Mutating a minibinder against the co-chaperone DjlA N-terminal domain-containing protein

The target is the co-chaperone DjlA N-terminal domain-containing protein from Gammaproteobacteria.

Target sequence: MESALIGLAGVVLGALLSEYFRRKNRIEIYSQKVFDKRLAIHEELYAMFVSGHDVVSEVMTNTELSKSEREDLTSSIIFPLCQFMDRNGFYLNDYLTVQVATAYMGAEDVLDNDSDLDIASARARVYELSKITKKMILEESGVTEAFKHFSVISKSKPDSDVIKRVKELEKARV

Starting binder sequence: PSPEELELMLTKAIAREAKAALENFLARHIERDRAKREAGLVTEADEAEHEEHVQLFLKTIALIERIIALQ

Modelled complex:
């Protein structure tokens, strides 16, 4: 009687431990699959964004393009990015989504500036925003440290007074 | 203000600038599409694509508004 009860308890305990480890292993496999998918999504987003940079550079430098052609080319980069991010939003940070969506906006206006200096300044701001956005994609992928905030640039206009003040406060941080 | 308060202020300020840029880009997109429609230059497929683009931007604006509303 006692040996049979001890044997039965051993079988029940063994079944419970086996189920516990099966569940734990399934969770670990699921976590790896989610991480792999997240990485793949960020890699594709990065590739799309980098491909867009070449088109945007053309928009900002080729004086043979009409305003309408510059707008069409800029839209041709921004909308596929937004569509991709909408389809994959489960894996994407909201701040990253906003940053990528707006990074190239205003590139179509760079050549409309009044002077060569203003044109060069506006172009440089788009290139700087592009660099920041690429870094942010890499950080959100988990390849580097996570990016906690994002930046938005008006490519054809200077920073607002609010943005200037906030940047000054940020620089004062140690 | 505390470092956390400063970070939130920066986030909201950046989000407001992003909203302004996106609203301006959307407004231009809508106007360009309207002009093409009035000229008879759009197909049914072009109309569907335009509507999809508008919805994508409206979703992004809603997301920015939630960021601005953070406490």
């Amino acid at each position: 009687m006692e040996s049979a009860l001890i044997g039965l308890a051993g079988v029940v305990l063994g079944a419970l431990l086996s189920e516990y480890f099966r569940r734990k292993n399934r969770i670990e496999i699921y976590s790896q699959k989610v991480f792999d998918k997240r990485l793949a999504i960020h890699e594709e987003l990065y590739a799309m964004f980098v491909s867009g940079h070449d088109v945007v550079s053309e928009v900002m430098t080729n004086t043979e393009l009409s305003k309408s052609e510059r707008e069409d080319l800029t839209s041709s980069i921004i909308f596929p990015l937004c569509q991709f991010m909408d389809r994959n939003g489960f894996y994407l940070n909201d701040y990253l989504t906003v940053q990528v969506a707006t990074a190239y906006m205003g590139a179509e206006d760079v050549l409309d500036n009044d002077s060569d200096l203003d044109i060069a300044s506006a172009r440089a701001r788009v290139y700087e925003l592009s660099k920041i956005t690429k870094k942010m994609i890499l950080e959100e992928s988990g390849v580097t440290e996570a990016f906690k905030h994002f930046s938005v640039i008006s490519k054809s206009k200077p920073d607002s007074d609010v943005i200037k003040r906030v940047k000054e406060l940020e620089k004062a941080r140690v | 203000p505390s470092p956390e308060e400063l970070e939130l202020m920066l986030t909201k300020a950046i989000a407001r600038e992003a909203k302004a840029a996106l609203e301006n880009f959307l407004a231009r997109h809508i106007e360009r599409d309207r002009a093409k429609r009035e000229a008879g230059l759009v197909t049914e497929a072009d109309e569907a694509e335009h509507e999809e683009h508008v919805q994508l931007f409206l979703k992004t604006i809603a997301l920015i508004e939630r960021i601005i509303a953070l406490q």

All structures and binding outcomes here are computed predictions, with no affinity measurements behind them.

Q: What happens when the binder's histidine 53, in its second helix, is mutated to tryptophan?

A: Predicted binding is about the same. Both rings rest against target Phe79, so the larger one seems to add little. Binder Arg66 gains a salt bridge to target Asp94, but the starting design remains the parent sequence.

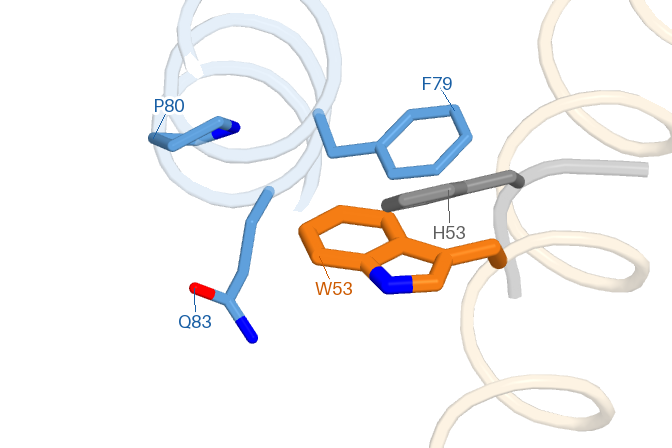
Histidine 53 (gray) to tryptophan (orange), with target Phe79, Pro80 and Gln83 in blue. Each close-up shows one of several predicted models, with close polar atoms joined by dashes; the discussion ignores those that don't recur across predictions.

Q: What about isoleucine 14 to valine in the first helix, together with isoleucine 64 to alanine in the second?

A: Predicted binding is far stronger, and both mutations enter the parent sequence. Binder Ile14 lies against target Phe150, Ser151 and Val152, whereas Val14 has no lasting partner. Ala64 keeps its predecessor's contact with target Val98. Elsewhere, binder Arg66 and Ile67 engage target Asp94, while binder Phe25 leaves target Thr74 and Glu108. Smaller side chains may let the helices settle differently, though neither mutation can be credited alone.

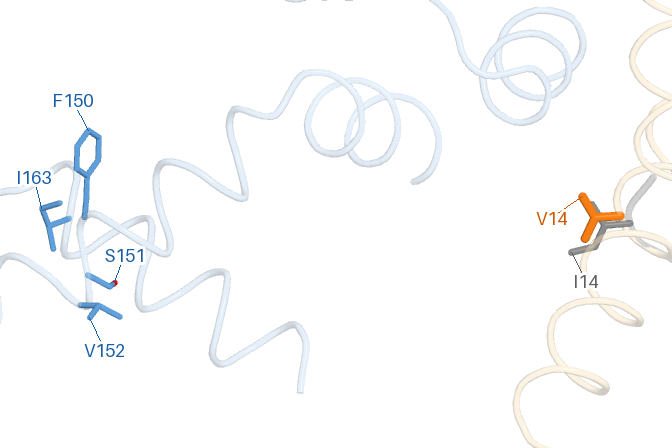
Isoleucine 14 to valine, with target Phe150, Ser151, Val152 and Ile163.

Q: How does arginine 32 to alanine, in the first helix, fare?

A: It is predicted to diminish binding and is dropped. Arginine lies along target Glu71 and forms salt bridges with it and Asp72. Alanine is short and neutral, so losing that charge pairing is the likely cost.

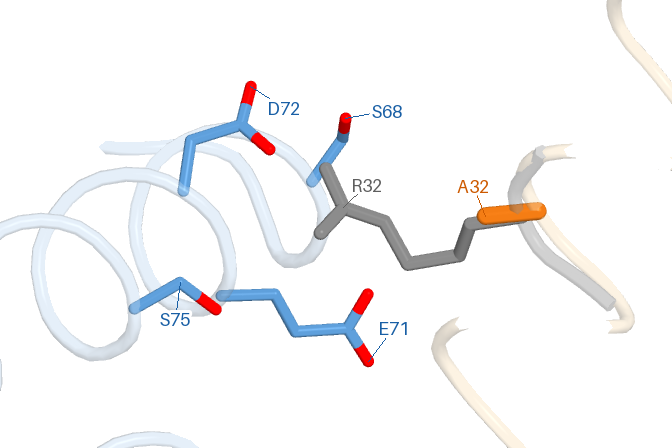
Arginine 32 to alanine, with target Ser68, Glu71, Asp72 and Ser75.

Q: What follows from threonine 11 to serine, earlier in that helix?

A: The mutation is predicted to be harmless, but is not kept. Threonine packs against target Tyr95, which serine, a methyl group smaller, only grazes. That packing appears to matter little.

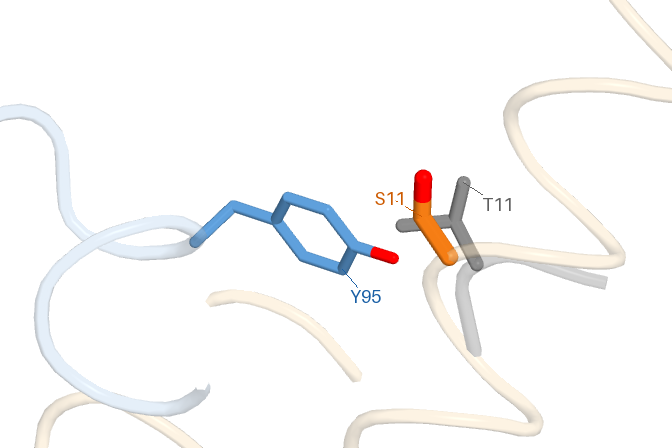
Threonine 11 to serine, with target Tyr95.

Q: This step changes alanine 18 to glutamine in the first helix. What is the effect?

A: The variant is predicted to bind more tightly and becomes the parent sequence. Alanine scarcely reaches target Val98 and Thr102. Glutamine packs against both and hydrogen bonds to target Gln99. Its length and amide tip seem to suit this partly polar patch.

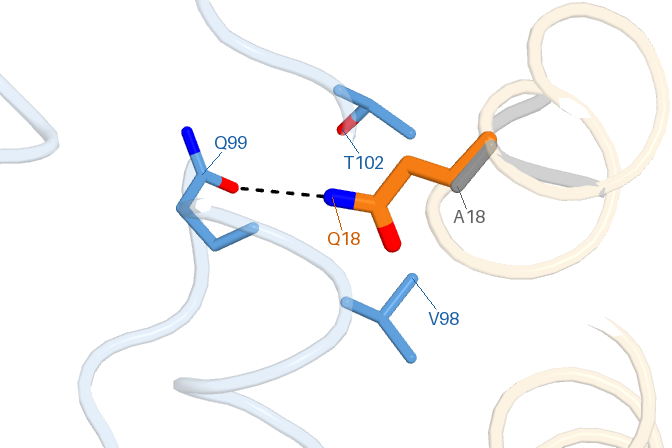
Alanine 18 to glutamine, with the old binder laid onto the new pose, beside target Val98, Gln99 and Thr102.

Q: At the same position, what does glutamine 18 to isoleucine do?

A: Predicted binding is far weaker, so glutamine stays. Isoleucine still meets target Val98 and Thr102 but cannot hydrogen bond to Gln99, and its branching near the backbone may fit poorly. Binder Ile67 also loses target Asp94, while binder Phe57 picks up target Cys82.

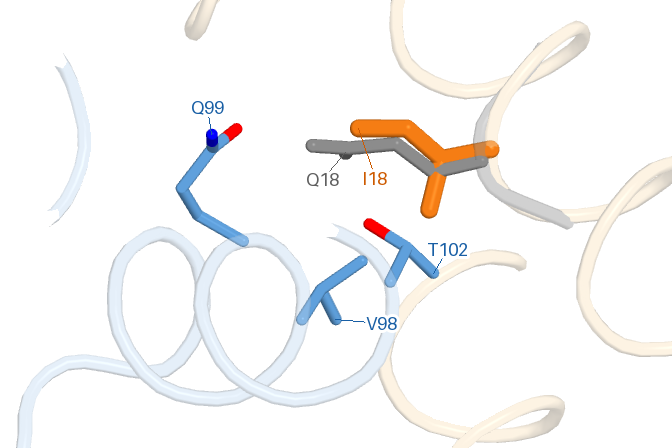
Glutamine 18 to isoleucine, with target Val98, Gln99 and Thr102.

Q: Back in the second helix, how does histidine 53 to arginine compare?

A: Predicted binding holds level, and the parent sequence stands. Arginine leans on target Phe79 as histidine does, and its positive charge finds no salt bridge.

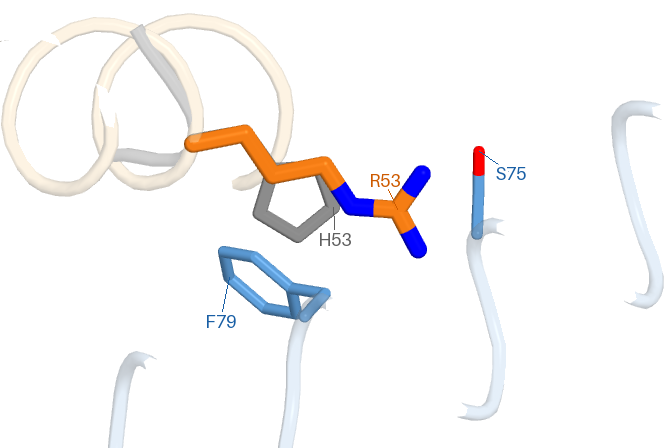
Histidine 53 to arginine, with target Ser75 and Phe79.

Q: What comes of glutamine 18 to phenylalanine?

A: This mutation is predicted to be harmful and is set aside. The ring touches target Val98, Gln99 and Thr102, but that packing apparently cannot replace glutamine's hydrogen bond. Binder Leu63 and Leu70 also lose contact with target Asp94 and Tyr95, respectively.

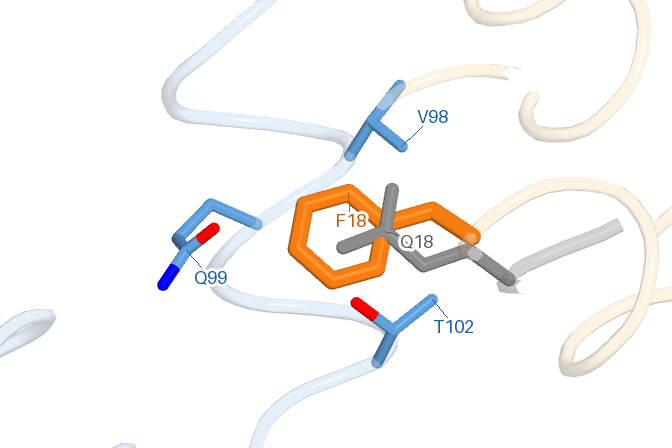
Glutamine 18 to phenylalanine, with target Val98, Gln99 and Thr102.

Q: Early in the first helix, what if glutamate 7 to leucine is paired with leucine 10 to lysine?

A: Predicted binding is essentially unchanged, and neither is retained. These positions make no persistent contact with the target before or after, which probably explains why their charges can change.

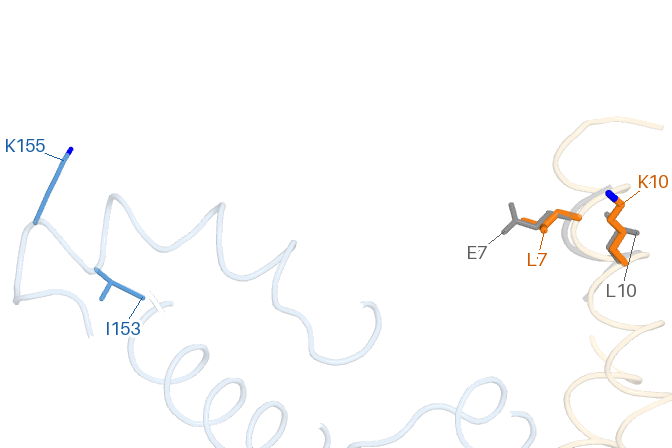
Glutamate 7 to leucine and leucine 10 to lysine, with target Ile153 and Lys155.

Q: How does the binder respond to valine 14 to asparagine?

A: The step is predicted to be neutral, so valine remains. Valine has no regular partner on the target, and the polar asparagine merely brushes target Gln99, seemingly too lightly to matter.

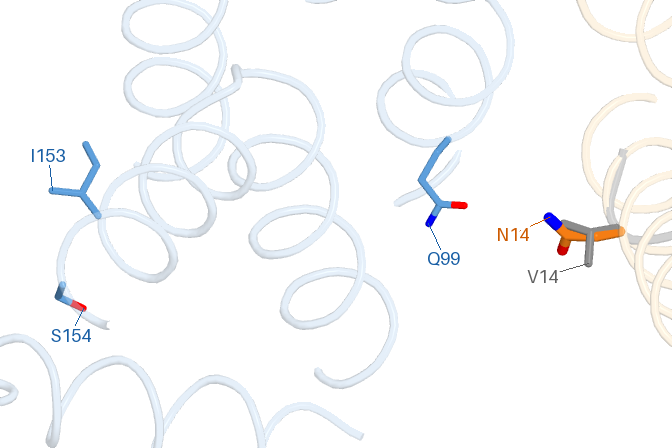
Valine 14 to asparagine, with target Gln99, Ile153 and Ser154.

Q: And glutamate 7 to tryptophan?

A: It is predicted to bind about as tightly as the parent sequence, which is kept. Unlike glutamate, the large ring reaches target Tyr95. The contacts do not explain why this brings no gain.

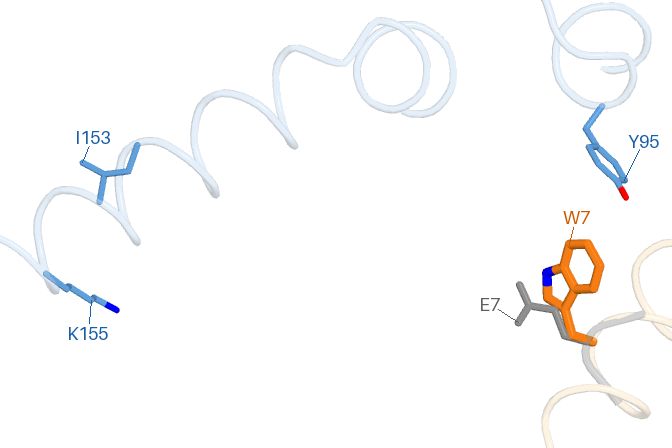
Glutamate 7 to tryptophan, with target Tyr95, Ile153 and Lys155.

Q: What is the result of histidine 53 to asparagine?

A: Predicted binding is much the same, and histidine stays. The smaller amide still meets target Phe79. Binder Phe25 also reaches that ring, and binder Lys36 forms a salt bridge with target Asp72, without evident benefit.

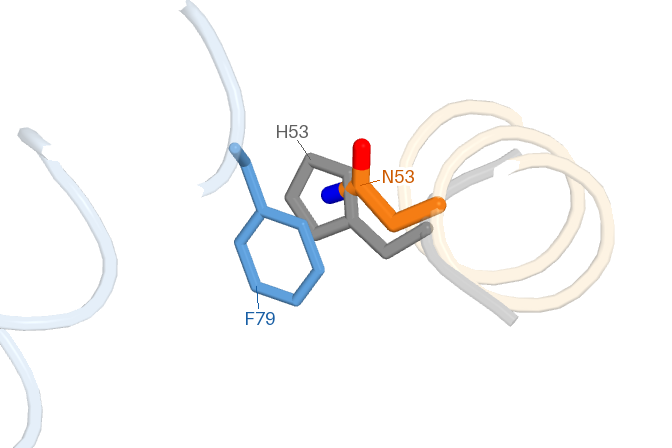
Histidine 53 to asparagine, with target Phe79.

Q: This step combines glutamine 18 to tyrosine with histidine 29 to phenylalanine, both in the first helix. How does it do?

A: The variant is predicted to bind more weakly and is discarded. Tyr18 packs against target Val98, Gln99 and Thr102 and keeps a hydrogen bond to Gln99. Phe29, like histidine, touches target Phe79. Binder Arg32 loses its hydrogen bond to target Ser68, and target Tyr95 trades binder Leu70 for Val14. Either mutation could be responsible, but a hydrogen bond to Gln99 evidently guarantees nothing.

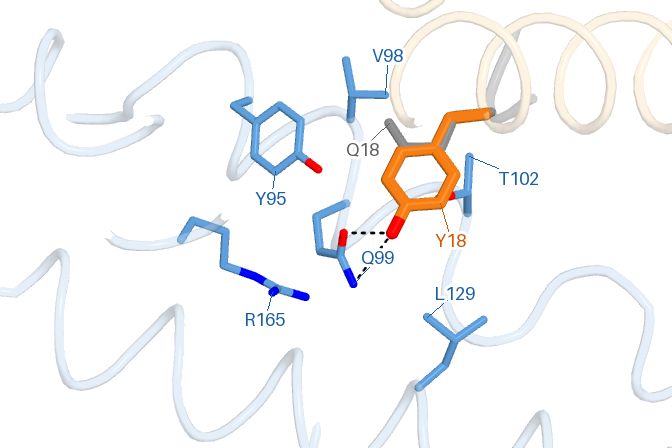
Glutamine 18 to tyrosine, with target residues including Tyr95, Val98, Gln99 and Thr102.

Q: What does phenylalanine 57 to leucine do in the second helix?

A: It is predicted to boost binding and joins the parent sequence. Phenylalanine contacts target Ile78, Phe79 and Met105. Leucine keeps only Phe79, which binder Phe25 now also touches. The smaller side chain may let its neighbors fit this hydrophobic patch more comfortably.

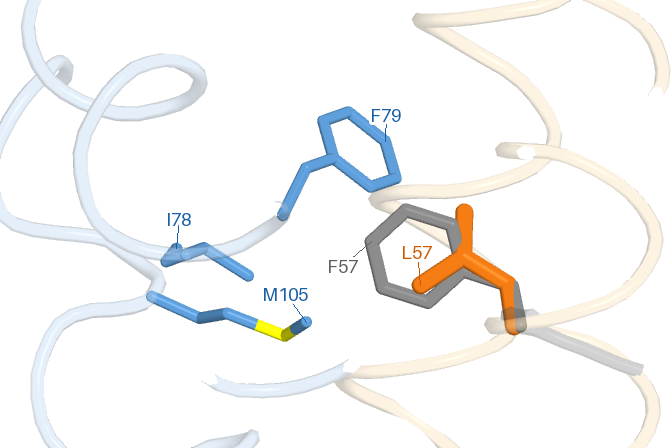
Phenylalanine 57 to leucine, with target Ile78, Phe79 and Met105.

Q: Further along that helix, what about leucine 63 to alanine with alanine 69 to asparagine?

A: Together they are predicted to be harmless, and the parent sequence is unchanged. Binder Leu63 touches target Asp94 and Thr97, while alanine retains only Asp94, suggesting that the Thr97 contact is dispensable. Position 69 has no stable target partner in either form.

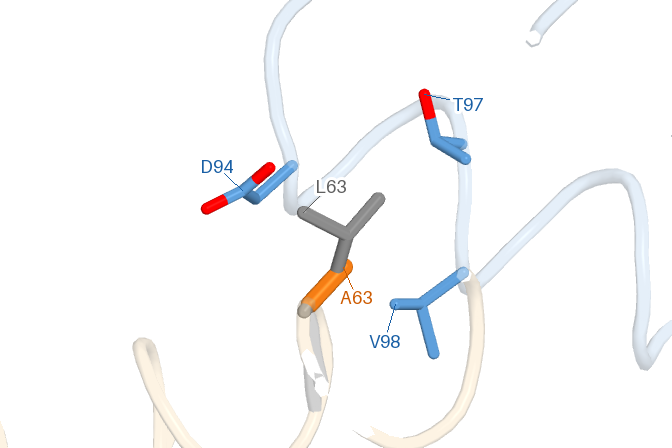
Leucine 63 to alanine, with target Asp94, Thr97 and Val98.

The best design carries isoleucine 14 to valine, alanine 18 to glutamine, phenylalanine 57 to leucine and isoleucine 64 to alanine. Its predicted binding is far stronger than the starting design's, and its interface is modelled with confidence.

Final binder sequence: PSPEELELMLTKAVAREQKAALENFLARHIERDRAKREAGLVTEADEAEHEEHVQLLLKTIALAERIIALQ

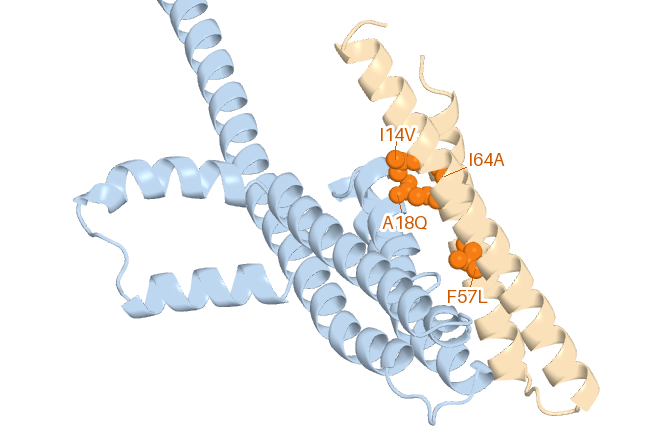
The final complex, with the target pale blue, the binder pale orange and side chains that differ from the start as orange spheres.

The predictions favor a binder with glutamine at 18, reaching target Val98, Gln99 and Thr102, and arginine at 32, pairing with target Glu71 and Asp72. They prefer leucine to phenylalanine at 57, beside target Phe79, and the combination of Val14 and Ala64 to isoleucines at both sites.

In the final model, binder Leu22 and Phe25 cover the hydrophobic surface around target Met105. Salt bridges join binder Arg28 to target Glu108 and Asp109, binder Lys59 to target Asp86, and binder Arg66 to target Asp94, though no step tests these positions.

Binder position 53 accepts varied side chains, and positions 7, 10, 11, 63 and 69 tolerate the mutations tried. The predictions argue against trimming Arg32 to alanine, placing alanine, isoleucine or phenylalanine at 18, or combining Tyr18 with Phe29.